User: Which surface does this 68-residue minibinder cover on its target, a SnoaL-like domain-containing protein from Flavobacteriaceae?

Target: MTTQEVADKLVSLCREGKYPEAYGLYANDAVSIEMPGVPNEVTEGLDNILKGFEQWASMIEESHGGTVGDPVVAGNHFVVPMTSDVTFKDGRRVNMEELSMYQVEGGKIKKASFHYDPTTMF

Starting binder: SREEAERMRREIARALDEIEELARRLGKEERFREKVEGLRRWLARAPDKELMAIAYLTEMLRRAVANQ

Backbone model:
Amino acid sequence: MTTQEVADKLVSLCREGKYPEAYGLYANDAVSIEMPGVPNEVTEGLDNILKGFEQWASMIEESHGGTVGDPVVAGNHFVVPMTSDVTFKDGRRVNMEELSMYQVEGGKIKKASFHYDPTTMF
Amino acid sequence: SREEAERMRREIARALDEIEELARRLGKEERFREKVEGLRRWLARAPDKELMAIAYLTEMLRRAVANQ
């Protein structure tokens, strides 16, 4: 798959809420990077990335919706703007806005990095 | 395991106590009171499988208070 094809497939799956299938686009040795200074800032390996997604899902009391924007592709990278409006199980409601950046190698996502204001969590 | 879960619950509760005390020392207790109480309420009702998520948000809160 080309970088554009990976980007289009990722966005399509995310818009349909098919998040486990979206991780099928990741290499097994992929790396996920959050903002500096957040807990678990760097996660190595697809198995650990999937555990991180399960942890995220377990925080959510209710989803009020979200958006998955069009990808912007440059070389072997693409960026997707995303929003998510959620109530956490601790009672807080947060509208999260982020840019999700992906590096593609050999038709698979090798690196994902997420760019957001971490103070929106508190 | 049940032993690990019990240890995690004690560690999270201790962390929340420490966060509350830190916020108090910084003069920010009112700003963070409901957030600490929200995590305490979740901890009290949560099944063991949610403890890692509570620990994550508790650490996020600790860092938010420490950056005051």

Expert: Its second and third helices cover a hydrophobic patch formed by target Pro39, Met59, Phe88, Met121 and Phe122, bordered by charged Lys89, Asp90 and Arg92. The structures and binding effects described here, however plausible, are computed rather than measured.

User: Binder Glu50 forms a salt bridge with target Lys89, and binder Ala53 rests on target Met59. Does a variant with p.Glu50Asp and p.Ala53Glu retain, exceed or fall short of the starting design's binding?

Expert: It is predicted to fall far short, with no reliable placement on the target. Shorter aspartate may reach the lysine poorly, while glutamate may bring charge against a hydrophobic surface. The start remains the running best.

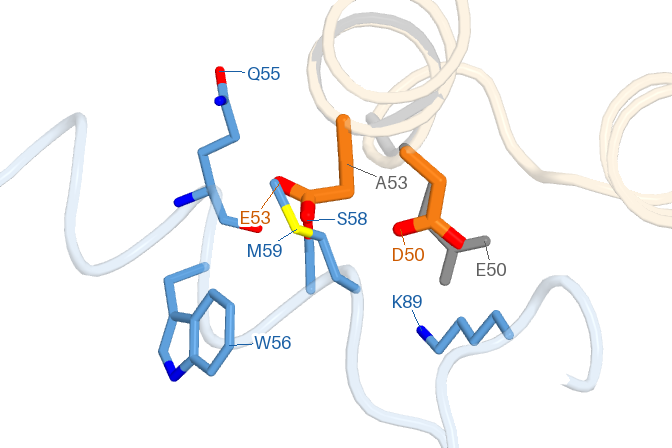
Mutations p.Ala53Glu and p.Glu50Asp are overlaid on the earlier pose, with old side chains gray, new ones orange and target residues, including Met59 and Lys89, blue. Each close-up shows one of several predicted models, with close polar atoms joined by dashes; the text counts only contacts that most of the models share.

User: Binder Glu59 and Arg63 touch target Pro39, and the arginine hydrogen-bonds to the backbone of target Gly37 and Val38. Is binding better with p.Glu59Ser and p.Arg63Ala?

Expert: No, it is predicted to be worse. Serine still touches the proline, but alanine makes no lasting contact, which probably loosens the hold on that loop.

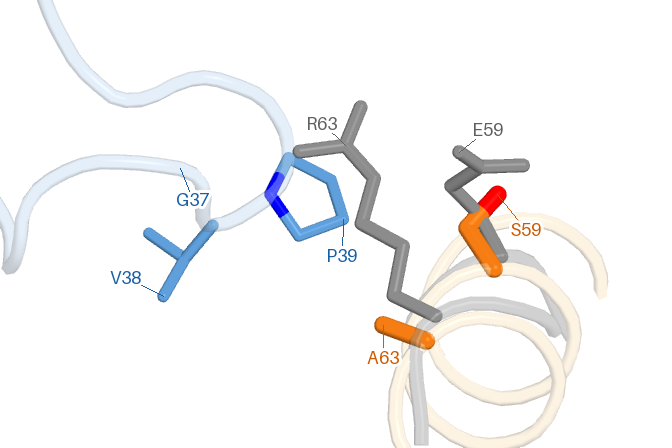
Mutations p.Arg63Ala and p.Glu59Ser appear beside target Gly37, Val38 and Pro39.

User: Would you expect p.Ala53Ser, p.Tyr56Trp, p.Met60Tyr and p.Arg63Leu to destabilise the complex? The old tyrosine touches target Pro39 and Met59, and the methionine touches target Pro39, Met121 and Phe122.

Expert: No, the complex is likely much more stable, and this becomes the running best. Serine hydrogen-bonds to target Gln55 and Ser58, while tryptophan spans target Pro39, Asn40, Gln55 and Met59. The new tyrosine adds target Val38 and Pro118 and a hydrogen bond to target Tyr116; leucine also meets that valine. Broader aromatic packing and new hydrogen bonds plausibly outweigh losses such as binder Arg45's salt bridge, though no single mutation can be credited.

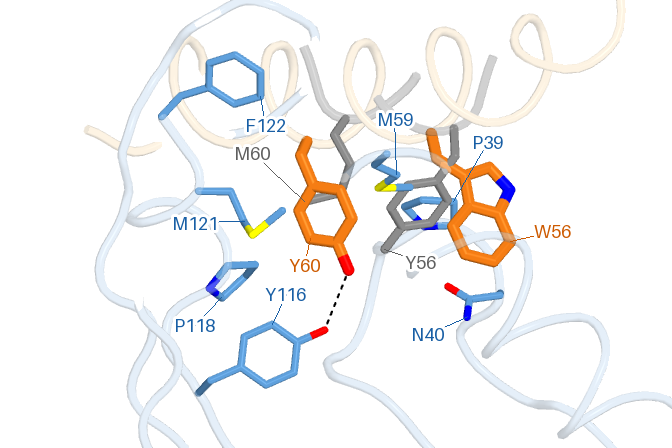
Mutations p.Met60Tyr and p.Tyr56Trp appear with target Pro39, Met59, Tyr116 and Phe122.

User: Would p.Leu39Ile, p.Met52Ile, p.Ser53Glu and p.Gln68Val be a gain or a loss? In order, the old residues contact target Asp90 and Phe122; Gln55; Gln55, Ser58 and Met59; and Thr119.

Expert: A large predicted loss. Glutamate keeps a hydrogen bond to target Ser58 but none to Gln55, which binder Ile52 only grazes. Valine loses the bond to target Thr119's backbone. These missing polar links may contribute.

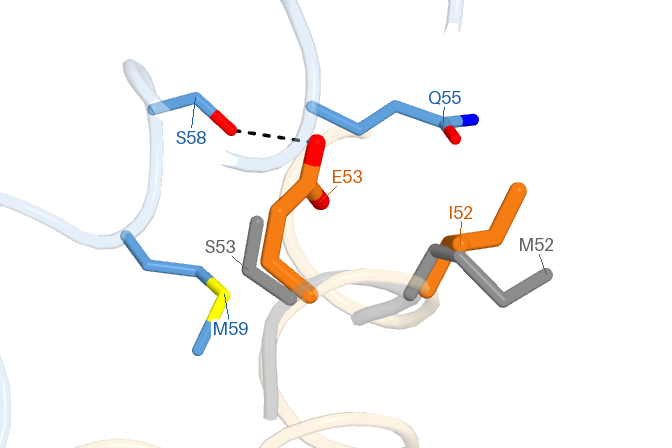
Mutations p.Ser53Glu and p.Met52Ile appear beside target Gln55, Ser58 and Met59.

User: Binder Met52 and Ser53 both meet the helix carrying target Gln55. Do p.Met52Phe and p.Ser53Gly weaken the interaction?

Expert: Yes, the modelled interaction weakens. Phenylalanine still touches target Gln55, but glycine loses serine's hydrogen bonds and may also make the binder helix less stable.

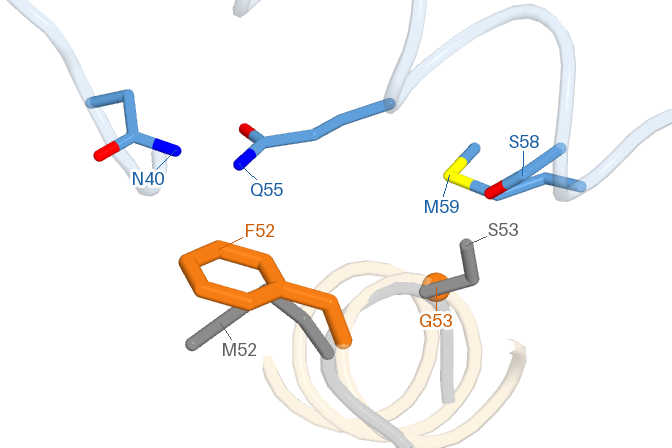
Mutations p.Ser53Gly and p.Met52Phe are shown with target Gln55, Ser58 and Met59.

User: Binder Lys35 hydrogen-bonds to target Phe122's backbone, and binder Trp42 lies against target Met59, Lys89 and Asp90. With p.Lys35Ile and p.Trp42Glu, does binding match, exceed or fall short of the running best?

Expert: It falls far short in the prediction, and no dependable pose emerges. Replacing a broad ring with a negative charge near target Asp90 could both remove packing and introduce repulsion.

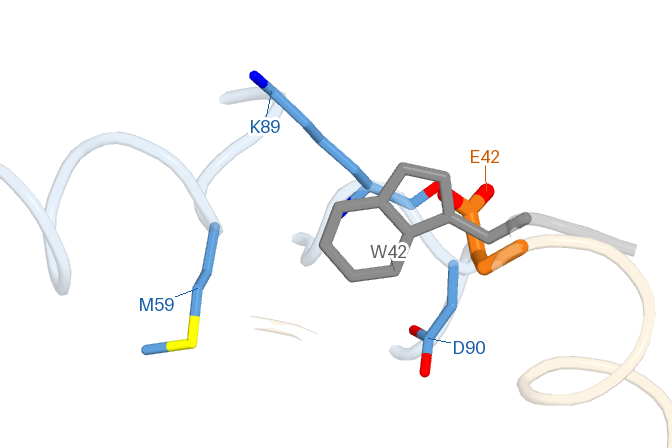
Mutation p.Trp42Glu appears with target Met59, Lys89 and Asp90.

User: Does the binder do better with p.Lys35Thr and p.Trp56Ser? These replace the same lysine and the ring spanning target Pro39, Asn40, Gln55 and Met59.

Expert: No, predicted binding is far worse, with no convincing arrangement of the complex. Both replacements are probably too short to reach all their former partners.

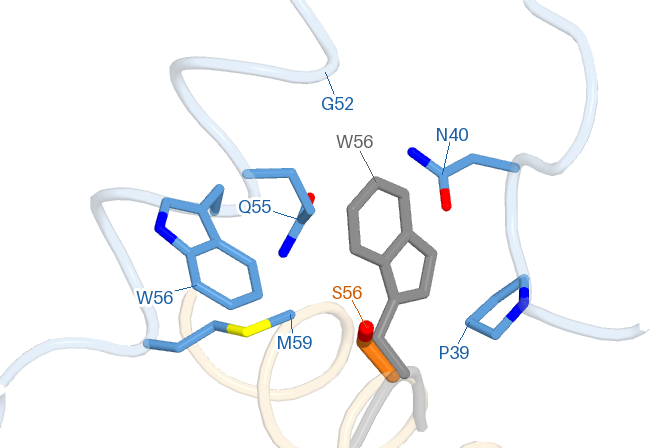
Mutation p.Trp56Ser is overlaid on the earlier pose near target Pro39, Asn40, Gln55 and Met59.

User: Binder Leu57 touches target Met59, Phe88 and Phe122, and binder Ala64 touches target Thr119. Would p.Leu57Met and p.Ala64Val destabilise the complex?

Expert: No, they likely stabilise it, and both join the running best. Methionine trades target Met59 for Met121 while keeping both phenylalanines, and valine adds target Phe122. Binder Trp56 also gains a hydrogen bond to target Pro39's backbone. The pair may fill the hydrophobic patch more snugly.

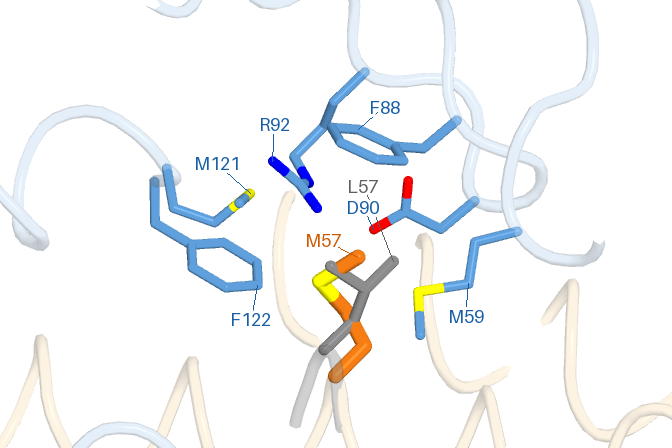
Mutation p.Leu57Met appears among target Met59, Phe88, Met121 and Phe122.

User: Are p.Ser53Ala, p.Trp56Tyr, p.Tyr60Ala and p.Leu63Arg a gain or a loss? Serine bonds to target Gln55 and Ser58, the others cover the target's Gly37 to Pro39 loop, and tyrosine also reaches target Pro118, Met121 and Phe122.

Expert: A large loss is predicted. Serine's hydrogen bonds vanish, and binder Ala60 retains only target Pro39 and Phe122. The new tyrosine and arginine bond to the loop's backbone, apparently without making up the difference.

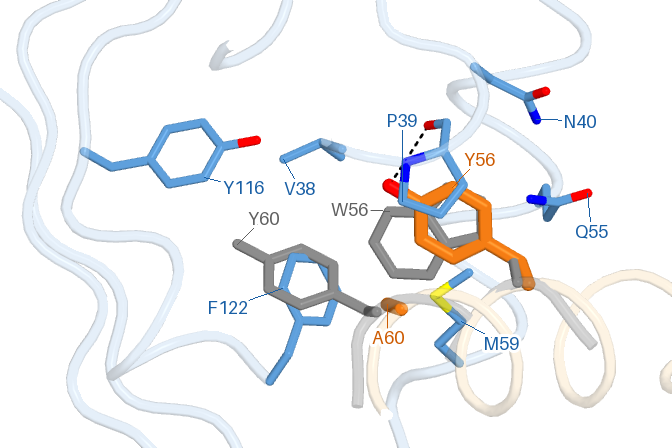
Mutations p.Trp56Tyr and p.Tyr60Ala are shown with target Val38, Pro39, Met59 and Phe122.

User: Binder Gly38 grazes target Asp90, while binder Trp56 contacts target Pro39, Met59 and the target's own Trp56. Do p.Gly38Tyr and p.Trp56Met weaken the interaction?

Expert: Yes, it is expected to weaken greatly, and the binder's placement is uncertain. Methionine may substitute poorly for a flat ring, or tyrosine may crowd the target loop.

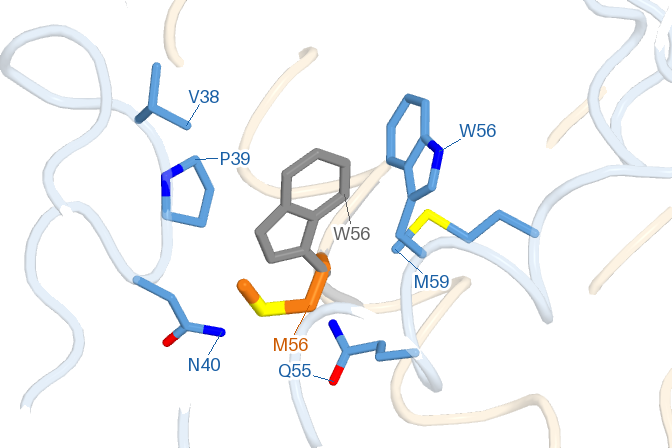
Mutation p.Trp56Met is overlaid on the earlier pose beside target Pro39, Trp56 and Met59.

User: Binder Ser53 bonds to target Gln55 and Ser58, and binder Val64 touches target Thr119 and Phe122. How does a trial of p.Ser53Thr and p.Val64Asn compare with the running best?

Expert: Its computed binding falls far short, with no trustworthy contacts to explain why. Threonine keeps a hydroxyl, but its branch may fit badly, and asparagine puts a polar amide where valine met an aromatic ring.

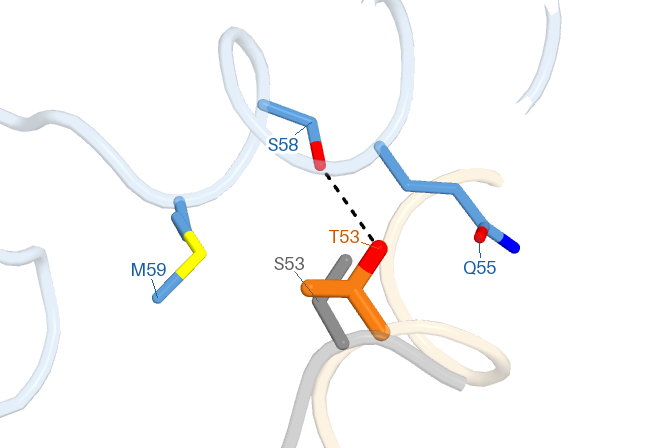
Mutation p.Ser53Thr appears beside target Gln55, Ser58 and Met59.

User: Binder Glu50 pairs with target Lys89, and binder Met52 now only brushes target Gln55. Is binding better with p.Glu50Pro and p.Met52Gln?

Expert: No, it is predicted to be far worse. The binder sits differently, with proline against target Met35 and glutamine lacking a steady partner. Losing the salt bridge, or constraining the helix with proline, could explain the shift.

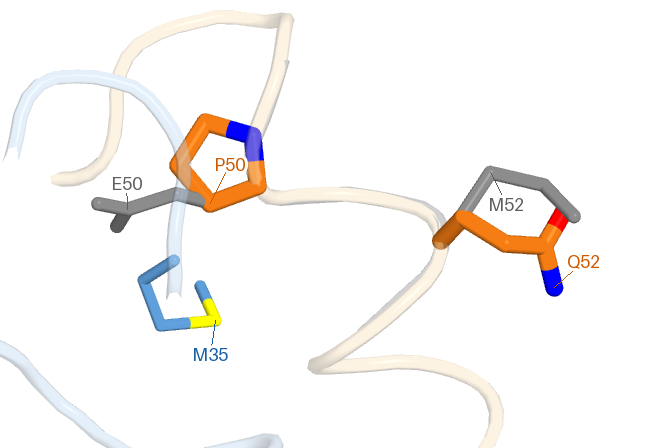
Mutations p.Glu50Pro and p.Met52Gln appear with target Met35, the old binder overlaid on the new pose.

User: Would p.Met52His, p.Ser53His, p.Met57Leu and p.Tyr60Gln destabilise the complex? The first two sites face target Gln55, and the other two contact target Met121 and Phe122.

Expert: Yes, it is likely much less stable, and no pose is well supported. Histidine may be too bulky for serine's place, and glutamine lacks tyrosine's broad packing surface.

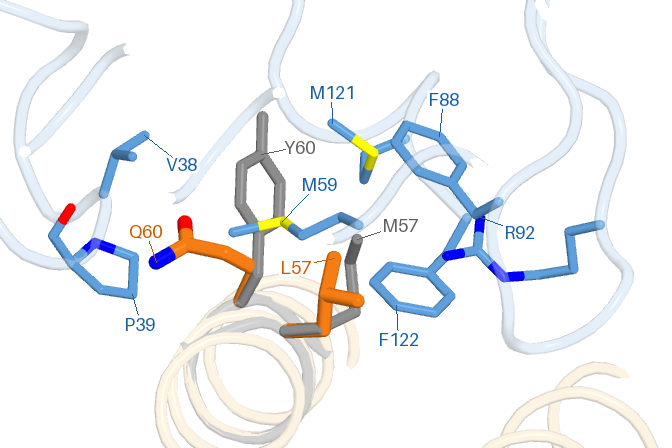
Mutations p.Tyr60Gln and p.Met57Leu are overlaid on the earlier pose near target Pro39, Phe88, Met121 and Phe122.

User: Would p.Lys35Met, p.Arg45Lys, p.Glu59Lys and p.Tyr60Thr be a gain or a loss? The old lysine and arginine bond to the backbones of target Phe122 and Lys89 respectively, and the others share target Pro39.

Expert: A large computed loss. Both hydrogen bonds disappear, and threonine touches only target Phe122, although binder Lys59 still meets the proline. Lost anchoring and thinner packing may both matter.

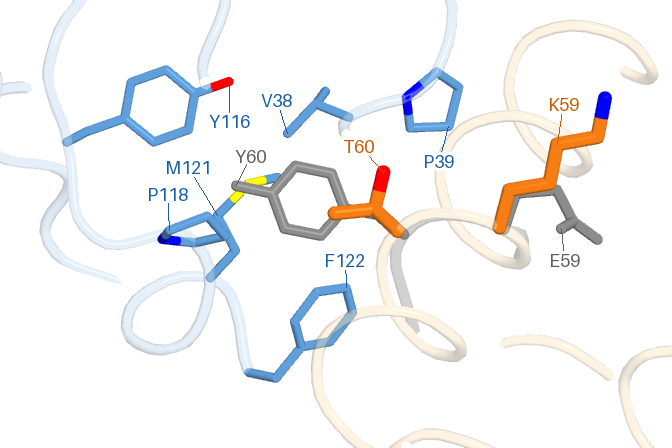
Mutations p.Tyr60Thr and p.Glu59Lys are shown with target Val38, Pro39, Pro118 and Phe122.

User: Binder Gly38 skims target Asp90, and binder Leu39 rests against it. Do p.Gly38Pro and p.Leu39Lys weaken the interaction?

Expert: Yes, the prediction is much weaker. The new lysine forms a salt bridge with target Asp90, but it and binder Lys35 lie near positively charged target Arg92. Repulsion, along with proline inside a helix, may outweigh the new pairing.

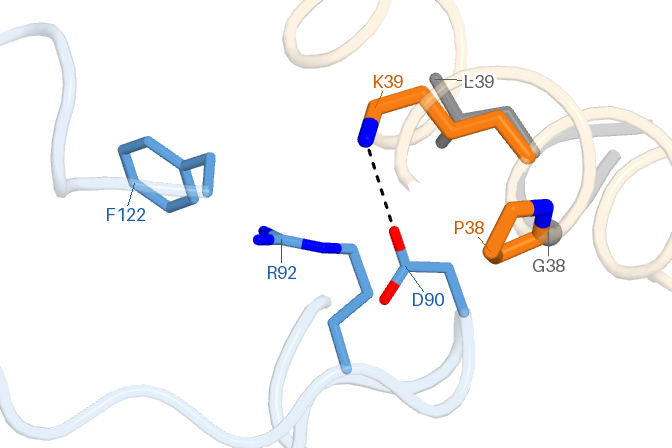
Mutations p.Leu39Lys and p.Gly38Pro appear beside target Asp90, Arg92 and Phe122.

User: Binder Met57, Tyr60 and Val64 surround target Phe122, and binder Leu63 touches target Gly37 and Val38. With p.Met57Leu, p.Tyr60Met, p.Leu63Arg and p.Val64Ala, does binding match, exceed or fall short of the running best?

Expert: It is predicted to fall far short. These restore starting residues: binder positions 57 and 60 lose target Met121, and binder position 64 loses target Thr119. Keeping binder Ser53 and Trp56 apparently cannot compensate for the altered packing.

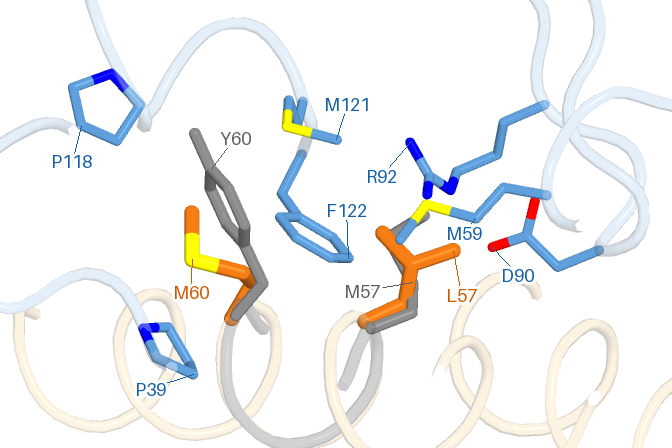
Mutations p.Tyr60Met and p.Met57Leu appear among target Pro39, Met59, Met121 and Phe122.

User: Which design is best overall, and what does this target want?

Expert: The best carries p.Ala53Ser, p.Tyr56Trp, p.Leu57Met, p.Met60Tyr, p.Arg63Leu and p.Ala64Val. It is predicted to bind far better than the start, with a confidently modelled interface.

Final binder: SREEAERMRREIARALDEIEELARRLGKEERFREKVEGLRRWLARAPDKELMSIAWMTEYLRLVVANQ

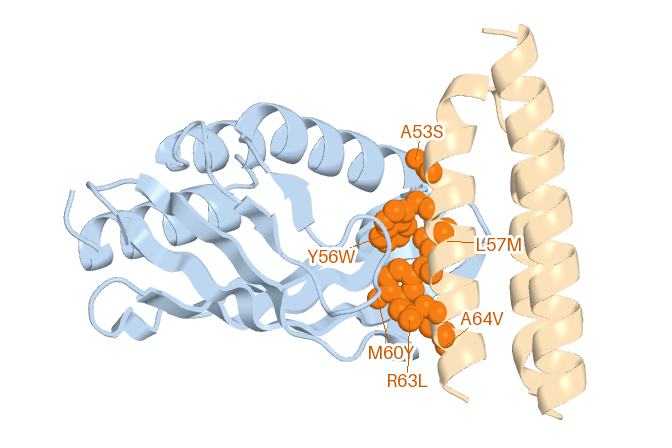
The whole final complex shows the target in pale blue and the binder in pale orange, with side chains that differ from the start as orange spheres.

The predictions favor large aromatics at binder positions 56 and 60, with tryptophan linking target Pro39 to Met59 and tyrosine linking that proline to target Met121 and Phe122. Hydrophobic binder Met57, Leu63 and Val64 extend this surface, while small, polar binder Ser53 bonds to the target helix. At the rim, the favored design keeps binder Trp42, Arg45 and Glu50 against the target's Lys89 loop, and binder Lys35 bonded to target Phe122.

Because the mutations come in groups, these individual preferences are inferences. The predictions argue against shrinking the aromatics, replacing binder Ser53, putting proline in the contact helices, or adding charge beside target Met59 or positive charge near target Arg92.